Sequence variation at the interface of a minibinder with a Chloroflexus globin-sensor domain

The starting design is a 75-residue minibinder whose two helices, joined by a loop, lie against a largely helical surface of a globin-sensor domain-containing protein from Chloroflexus. All structures and binding effects described here are computed, and none has been measured.

Target sequence: MDEVTASQLARRIAEHRPALAKRVAGRLLRAFPELTHTLRLEENYDPVERMASVAVQPFGDLVRAILLFNTFEIAETELRWARGVLPRWGVAYEHTTTMIRWYFEELSQLPLSPAERLVVMEVEQYLLHLIARIYHSNEPNHHLVKA

Starting binder sequence: SKEEILAILKKISLELLAKLLDLLRQRRAALFKILASGGESDEEVERHYDEFDDISDKIVDVLDAQEAVQDAKNQ

Predicted starting complex, target first:
């Protein structure tokens, strides 16, 4: 990924951090109202704001870190950890992949240059491929093959 | 030379920022694991989400610092 373009896109993410997170969080809670209960948001003053701060903003910060440090290793570490934790908490694969897709959809609504759009596509495709590999890699499903 | 010294200082700063980012992410991950345990009272959950937000603010500060060091290189 082009280092200058990645840095420019990282600035876009920083500038729009609250707005991107609120839009994605609002969509997630409308599509998956069970997340309000799963994440114990029912007693918050603003469940959309809490969802933005605990899930979407951390994801946007991860994307910004990938761009600024020019490496996907941070994402692989984070997603492997998430596979071990989030399903036990009741956050399904569908919740996480939908957040990823909608984050990049909202980011693409910004007036991005053609070069920035290519970086968005590269990062999104890498992350979606990576999470699918981590969650659905089927060596955990050896028993199904043998049966 | 002066250019060589500045390049060394920039490299050290970037390495320190990467280490600090890793430590903050580890702390936030540990906090997330506590939240995911399901055994906390509503007061404890709220307190741990507030701590999560505080760590996230520090992570943003590290990313802002990383960006500033990179901007100085590009000048």
């Amino acid at each position: 990924m082009d280092e200058v373009t990645a840095s420019q896109l990282a600035r876009r993410i920083a500038e729009h951090r609250p707005a991107l997170a609120k839009r994605v969080a609002g969509r997630l809670l409308r599509a998956f109202p069970e997340l309000t209960h799963t994440l114990r948001l029912e007693e918050n003053y603003d469940p959309v704001e809490r969802m933005a701060s605990v899930a979407v903003q951390p994801f946007g910060d991860l994307v910004r870190a990938i761009l600024l440090f020019n490496t996907f290793e941070i994402a692989e570490t984070e997603l492997r950890w998430a596979r071990g934790v989030l399903p036990r908490w009741g956050v399904a694969y569908e919740h996480t992949t939908t957040m990823i897709r909608w984050y990049f959809e909202e980011l693409s609504q910004l007036p991005l240059s053609p070069a920035e759009r290519l970086v968005v596509m590269e990062v999104e495709q890498y992350l979606l491929h990576l999470i699918a590999r981590i969650y659905h890699s089927n060596e955990p499903n050896h028993h199904l093959v043998k049966a | 030379s002066k250019e060589e010294i500045l390049a060394i200082l920039k490299k050290i700063s970037l390495e320190l920022l990467a280490k600090l980012l890793d430590l903050l992410r580890q702390r936030r991950a540990a906090l997330f694991k506590i939240l995911a345990s399901g055994g906390e009272s509503d007061e404890e959950v709220e307190r741990h989400y507030d701590e999560f937000d505080d760590i996230s603010d520090k992570i943003v500060d590290v990313l802002d610092a990383q960006e500033a060091v990179q901007d100085a290189k590009n000048q």

On the binder's first helix, Ala18 and Leu21 rest on target Phe69, Arg25 pairs with target Glu78, and Phe32 sits against target Trp81, Leu86 and Trp89. On the second, Tyr49 and Phe52 cover target Val54, Leu63 lies beside target Ala65 and Leu68, and acidic side chains meet target Arg11, Arg50 and Arg64. Each variant is made from, and compared with, the best design so far, termed the baseline.

With R28W, F32M and L63W, predicted affinity is greatly diminished versus the baseline. Binder Arg28 had rested on target Pro58, Phe32 on the two target tryptophans, and Leu63 on the target helix bearing Ala65. The variant cannot be placed reliably. Crowding by the bulkier binder Trp63 is plausible, but the three effects cannot be separated.

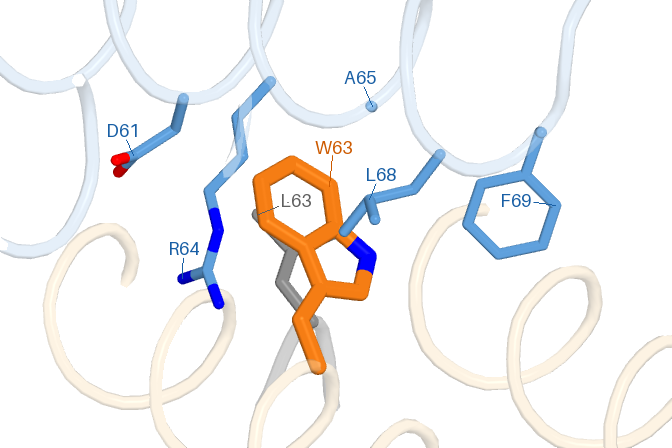
L63W is overlaid near target Asp61, Arg64, Ala65 and Leu68, with the old side chain gray, the new one orange and target residues blue. Here and below, any dashes link polar atoms that lie close in one sampled model; the text counts only contacts that most of the models share.

Consider F52H, which sharply lowers predicted affinity. In the baseline, binder Phe52 covers target Val54 and Pro58, whereas the variant has no dependable binding mode. The smaller, more polar histidine may offer this nonpolar patch less than the starting interface needs.

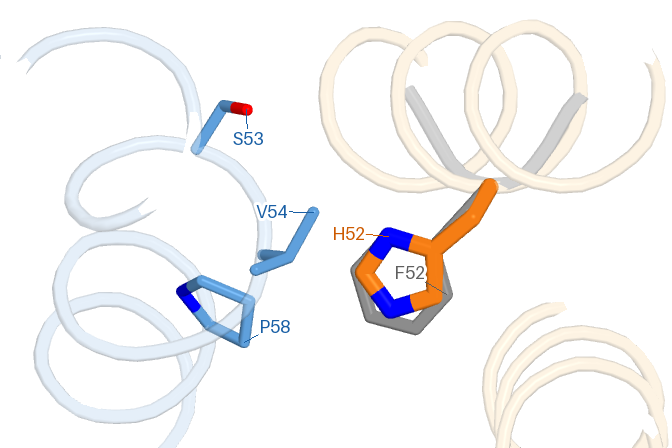
F52H is overlaid beside target Ser53, Val54 and Pro58.

Relative to the baseline, A7E, F32V and G38P make the modelled interaction much weaker. Binder Ala7 had no persistent contact and Gly38, in the loop, only grazed target Arg40. No reliable complex emerges, and suspicion falls chiefly on removing binder Phe32 from the target tryptophans, although proline could also distort the loop.

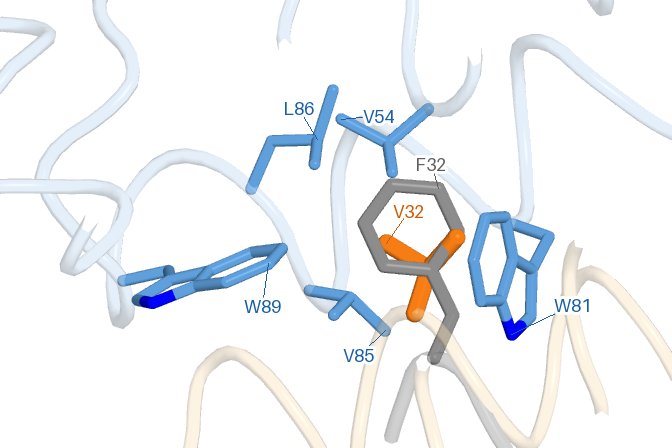
F32V is overlaid among target Trp81, Leu86 and Trp89.

F32V alone is also predicted to lose heavily on binding, again with no settled placement. This mutation is therefore sufficient for a large loss. Valine is hydrophobic, but its short, branched side chain probably cannot span target Trp81, Leu86 and Trp89 as the phenyl ring does.

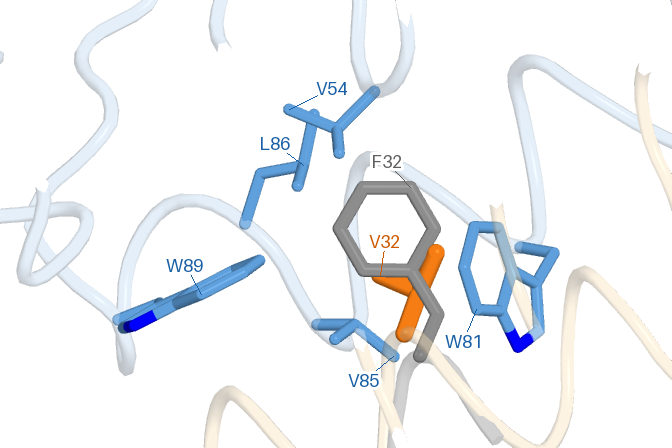
F32V is overlaid near target Val54, Trp81, Val85, Leu86 and Trp89.

The computed verdict on L21E is greatly reduced binding. Binder Leu21 had leaned on target Phe69, and the variant's orientation is uncertain. A likely cause is the cost of drawing a carboxylate out of water to lie beside a nonpolar ring.

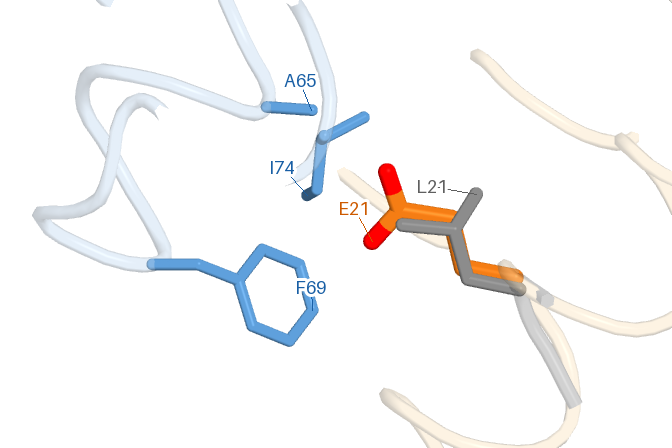
L21E is overlaid beside target Ala65, Phe69 and Ile74.

Carrying R28E, V45S and F52I, the binder is severely impaired in predicted binding. Its Arg28 and Phe52 had shared target Pro58, while its Val45 lay against target Arg40. Without a trustworthy structure, the charge reversal, the smaller polar side chain and the lost ring all remain possible causes.

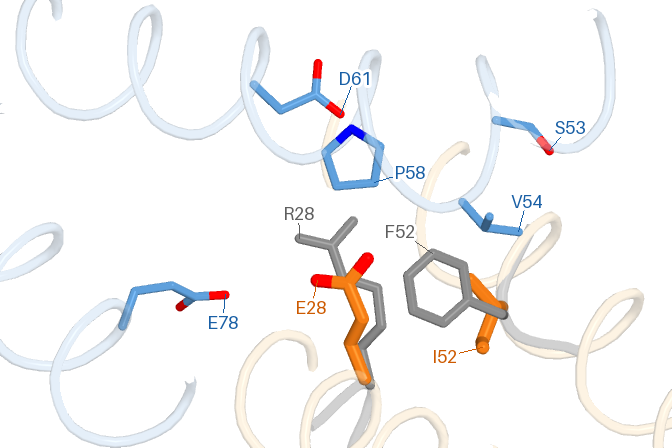
F52I and R28E are overlaid near target Val54, Pro58, Asp61 and Glu78.

With Y49Q, expected affinity falls far below the baseline. Binder Tyr49 had formed a hydrogen bond to the backbone of target Leu39 while lying against target Arg50 and Val54. The variant has no well-defined position. Glutamine can form hydrogen bonds, but presumably lacks the reach and flat surface to fill both roles.

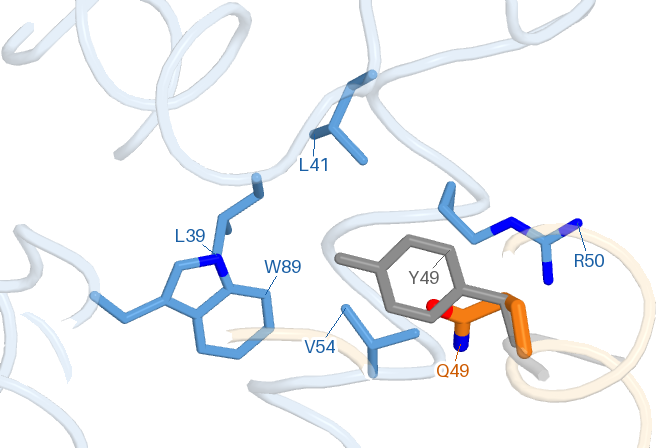
Y49Q is overlaid among target Leu39, Arg50 and Val54.

Consider next L35F, E46P and D71M, which together raise predicted affinity substantially. Near the end of the binder's first helix, Phe35 contacts target Leu39 and Arg40, where leucine had touched target Trp89. On the second helix, Pro46 rests on target Tyr45, replacing a hydrogen bond to target Asn44 and a salt bridge to target Arg50. Binder Met71 only brushes target Arg11, with which aspartate had paired.

Target Phe69 also changes partners, from binder Ala18 and Leu21 to Lys10, Ser13 and Leu14. Better nonpolar packing may outweigh the lost salt bridges, although no single mutation can be credited. All three are carried forward in the new baseline.

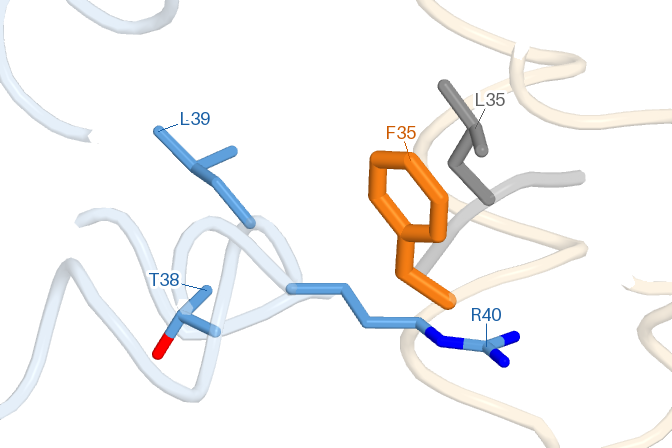
L35F is shown with target Thr38, Leu39 and Arg40.

Relative to this baseline, K10M, R25M and K33E make the predicted interaction weaker. Along the binder's first helix, Met10 loses the contact with target Phe69, Met25 lies against target Asp61 and Ile74 instead of Glu78 and Trp81, and Glu33 meets target Val85 where lysine had skimmed Trp89. Losing the salt bridge from binder Arg25 to target Glu78 may contribute, as may placing an acid beside valine.

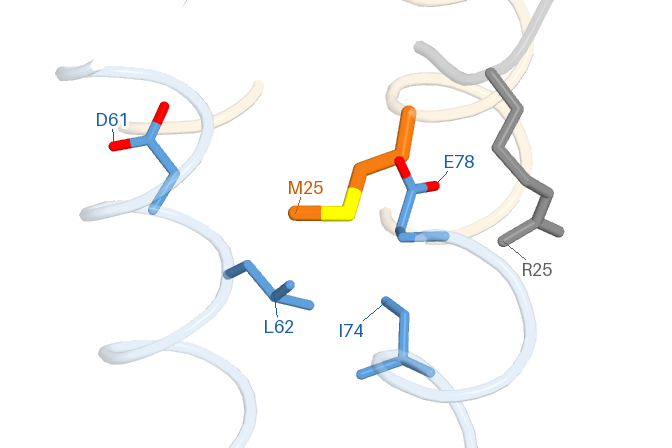
R25M is shown with target Asp61, Leu62, Ile74 and Glu78.

Against the baseline, R28W, L63Q and E67W are expected to lose on binding by a wide margin. Binder Arg28 by now pairs with target Glu78, and binder Glu67 with target Arg11 and Arg64. Tryptophan can replace neither charge, while glutamine puts a polar group where binder Leu63 met target Ala65 and Leu68. These explanations are tentative, since the variant yields no credible complex.

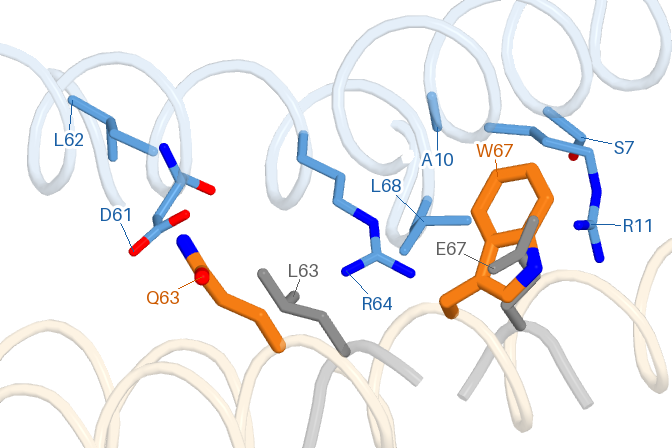
L63Q and E67W are overlaid near target Arg11, Asp61, Arg64 and Leu68.

The verdict on L14Y, E40D and E67D is reduced predicted binding. Binder Tyr14 adds a hydrogen bond to the backbone of target Phe69, and Asp40 in the binder's loop turns a glancing contact with target Arg40 into a salt bridge and a backbone hydrogen bond. Binder Asp67, however, keeps its bridge to target Arg11 but loses that to Arg64. The shorter acid, or the withdrawal of binder Lys10 and Ser13 from target Phe69, may cost more than the new bonds return.

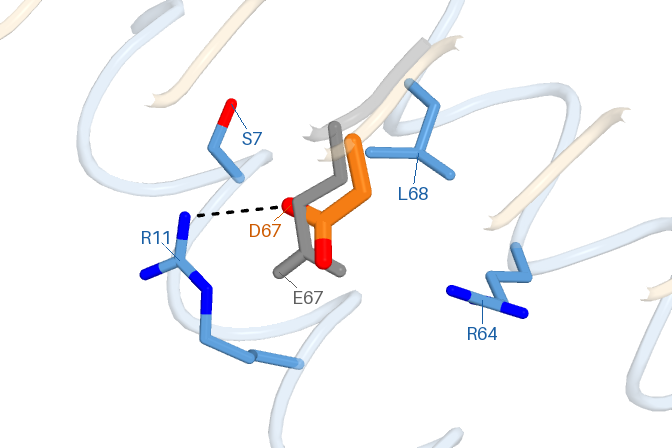
E67D is shown with target Ser7, Arg11, Arg64 and Leu68.

Carrying S13Y, the binder is improved in modelled binding. Serine simply touched target Phe69, whereas tyrosine both lies against it and forms a hydrogen bond to its backbone. The binder shifts, bringing its Leu16 and Leu20 onto that ring in place of Lys10 and Leu14, and its Leu17 onto target Ile74. The benefit probably reflects both the tyrosine's dual contact and this hydrophobic cluster along the first helix. S13Y joins the baseline.

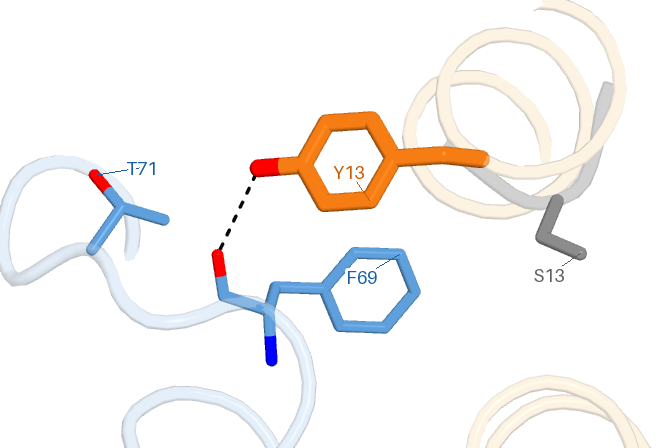
S13Y is shown with target Phe69 and Thr71.

With L24R, R28A and E67D, predicted affinity is greatly diminished. The binder adopts a different orientation, in which Arg24 touches target Pro58 and forms a salt bridge to target Glu78, against which leucine had rested. Binder Ala28 meets target Trp89, having lost the arginine's hold on target Glu78 and Trp81, and binder Asp67 pairs only with target Arg64. The relocated salt bridge apparently cannot offset these changes.

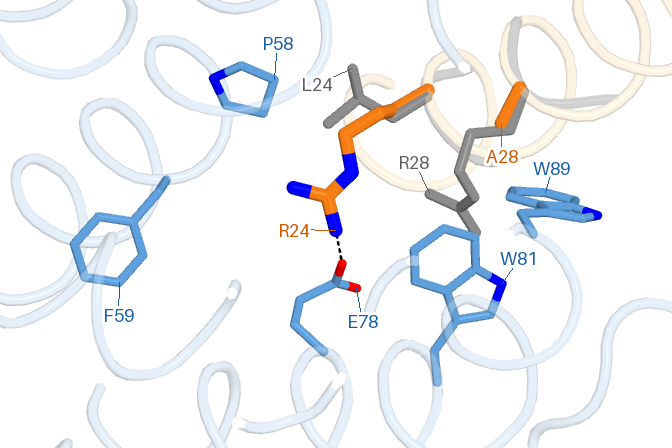
R28A and L24R are shown with target Pro58, Glu78, Trp81 and Trp89.

Consider L16M, L20F and V45N, which leave computed affinity far lower than the baseline's. Binder Leu16 and Leu20 had both contacted target Phe69, and binder Val45 had just reached target Glu42; none of the replacements makes a lasting contact. As the binder shifts, its Tyr13 leaves target Phe69 and its Leu17 leaves target Ile74. This suggests that the cluster depends on shape as well as hydrophobicity.

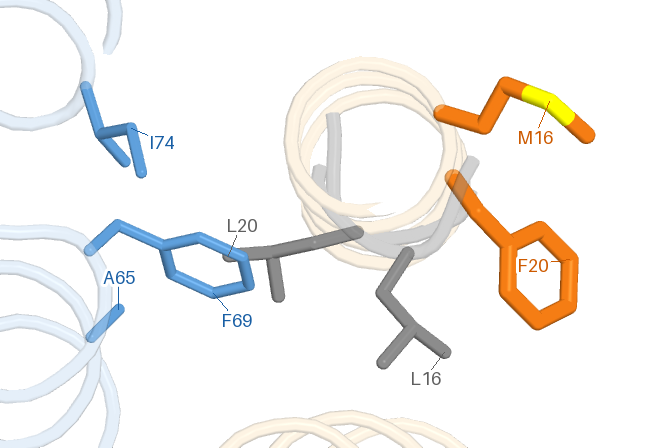
L20F and L16M are shown with target Ala65, Phe69 and Ile74.

Relative to the baseline, R28L, E40D and Q66A weaken the modelled interaction. Binder Leu28 contacts target Trp89 rather than Glu78 and Trp81, and loop position 40 has no stable partner before or after. Binder Ala66 stays against target Leu68 and Phe69 but lacks glutamine's hydrogen bond to the Leu68 backbone. The binder also shifts and loses its Tyr13 hydrogen bond, so the decline plausibly reflects several missing polar anchors.

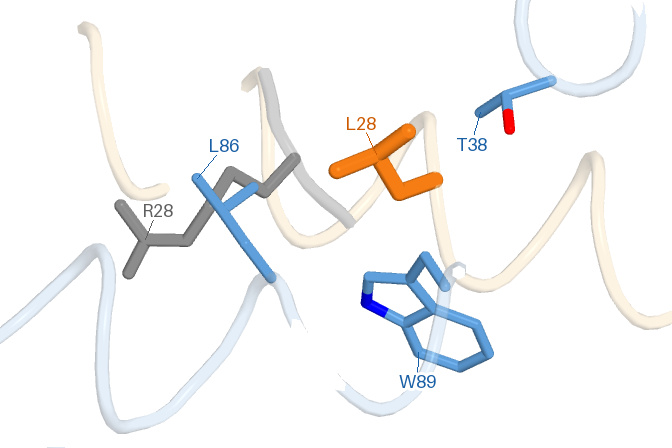
R28L is shown with target Thr38, Leu86 and Trp89.

Against the present baseline, F52H roughly ties on predicted binding. Binder His52 keeps the contact with target Val54 and gives up that with Pro58. The same mutation was very costly in the starting design, so the remodelled interface may depend less on this patch. The baseline keeps Phe52.

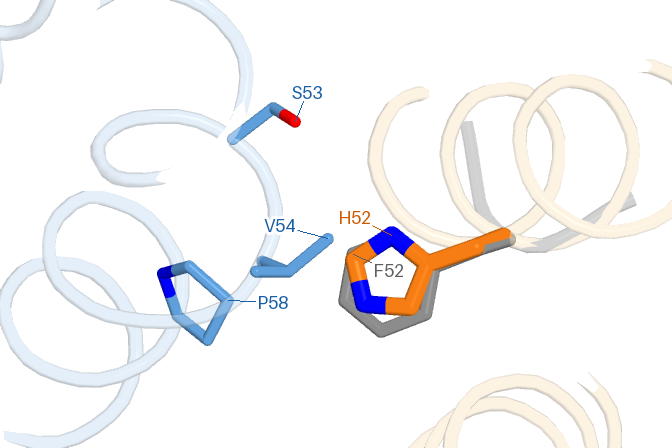
F52H is shown with target Ser53, Val54 and Pro58.

The computed verdict on L24F is essentially unchanged binding. Binder Phe24 retains leucine's contact with target Glu78 and also reaches target Leu62 and Ala65. Elsewhere, binder Tyr49 gains a hydrogen bond to the backbone of target Arg40, while binder Phe35 leaves target Thr38 and binder Gln70 loses its bond to target Leu68. Gains and losses may cancel, and the mutation is not retained.

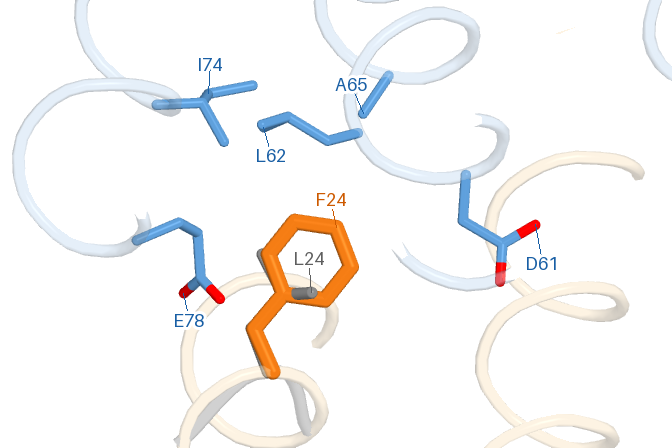
L24F is shown with target Leu62, Ala65 and Glu78.

The best design overall carries S13Y, L35F, E46P and D71M. Its interface is modelled with confidence, and it is predicted to bind far better than the starting design.

Final binder sequence: SKEEILAILKKIYLELLAKLLDLLRQRRAALFKIFASGGESDEEVPRHYDEFDDISDKIVDVLDAQEAVQMAKNQ

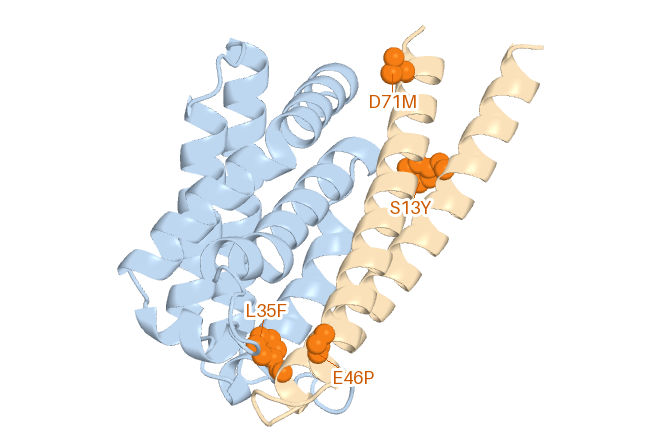
The final complex is shown with the target pale blue, the binder pale orange and the side chains that differ from the start as orange spheres.

On the binder's first helix, the predictions favor tyrosine at 13, bonded to the backbone of target Phe69, and leucines at 16, 17, 20 and 21 covering target Phe69 and Ile74. They also favor phenylalanines at 32 and 35 near target Trp89, although Phe35 was introduced only alongside Pro46 and Met71. Arginine at 28 suits target Glu78 and Trp81: every variant replacing it fares worse, though each carries other mutations.

On the second helix, the predictions favor tyrosine at 49 against target Leu39, Arg50 and Val54. With less direct evidence, they favor leucine at 63, glutamines at 66 and 70 bonded to the backbone of target Leu68, and glutamate at 67, which reaches both target Arg11 and Arg64 where aspartate bridges only one. The final interface tolerates binder Phe24 or His52 without predicted gain. Changes best avoided are shrinking the aromatic residues at 32 and 49, placing an acid at 21, reshaping the leucine cluster, and removing the charges at 28 and 67.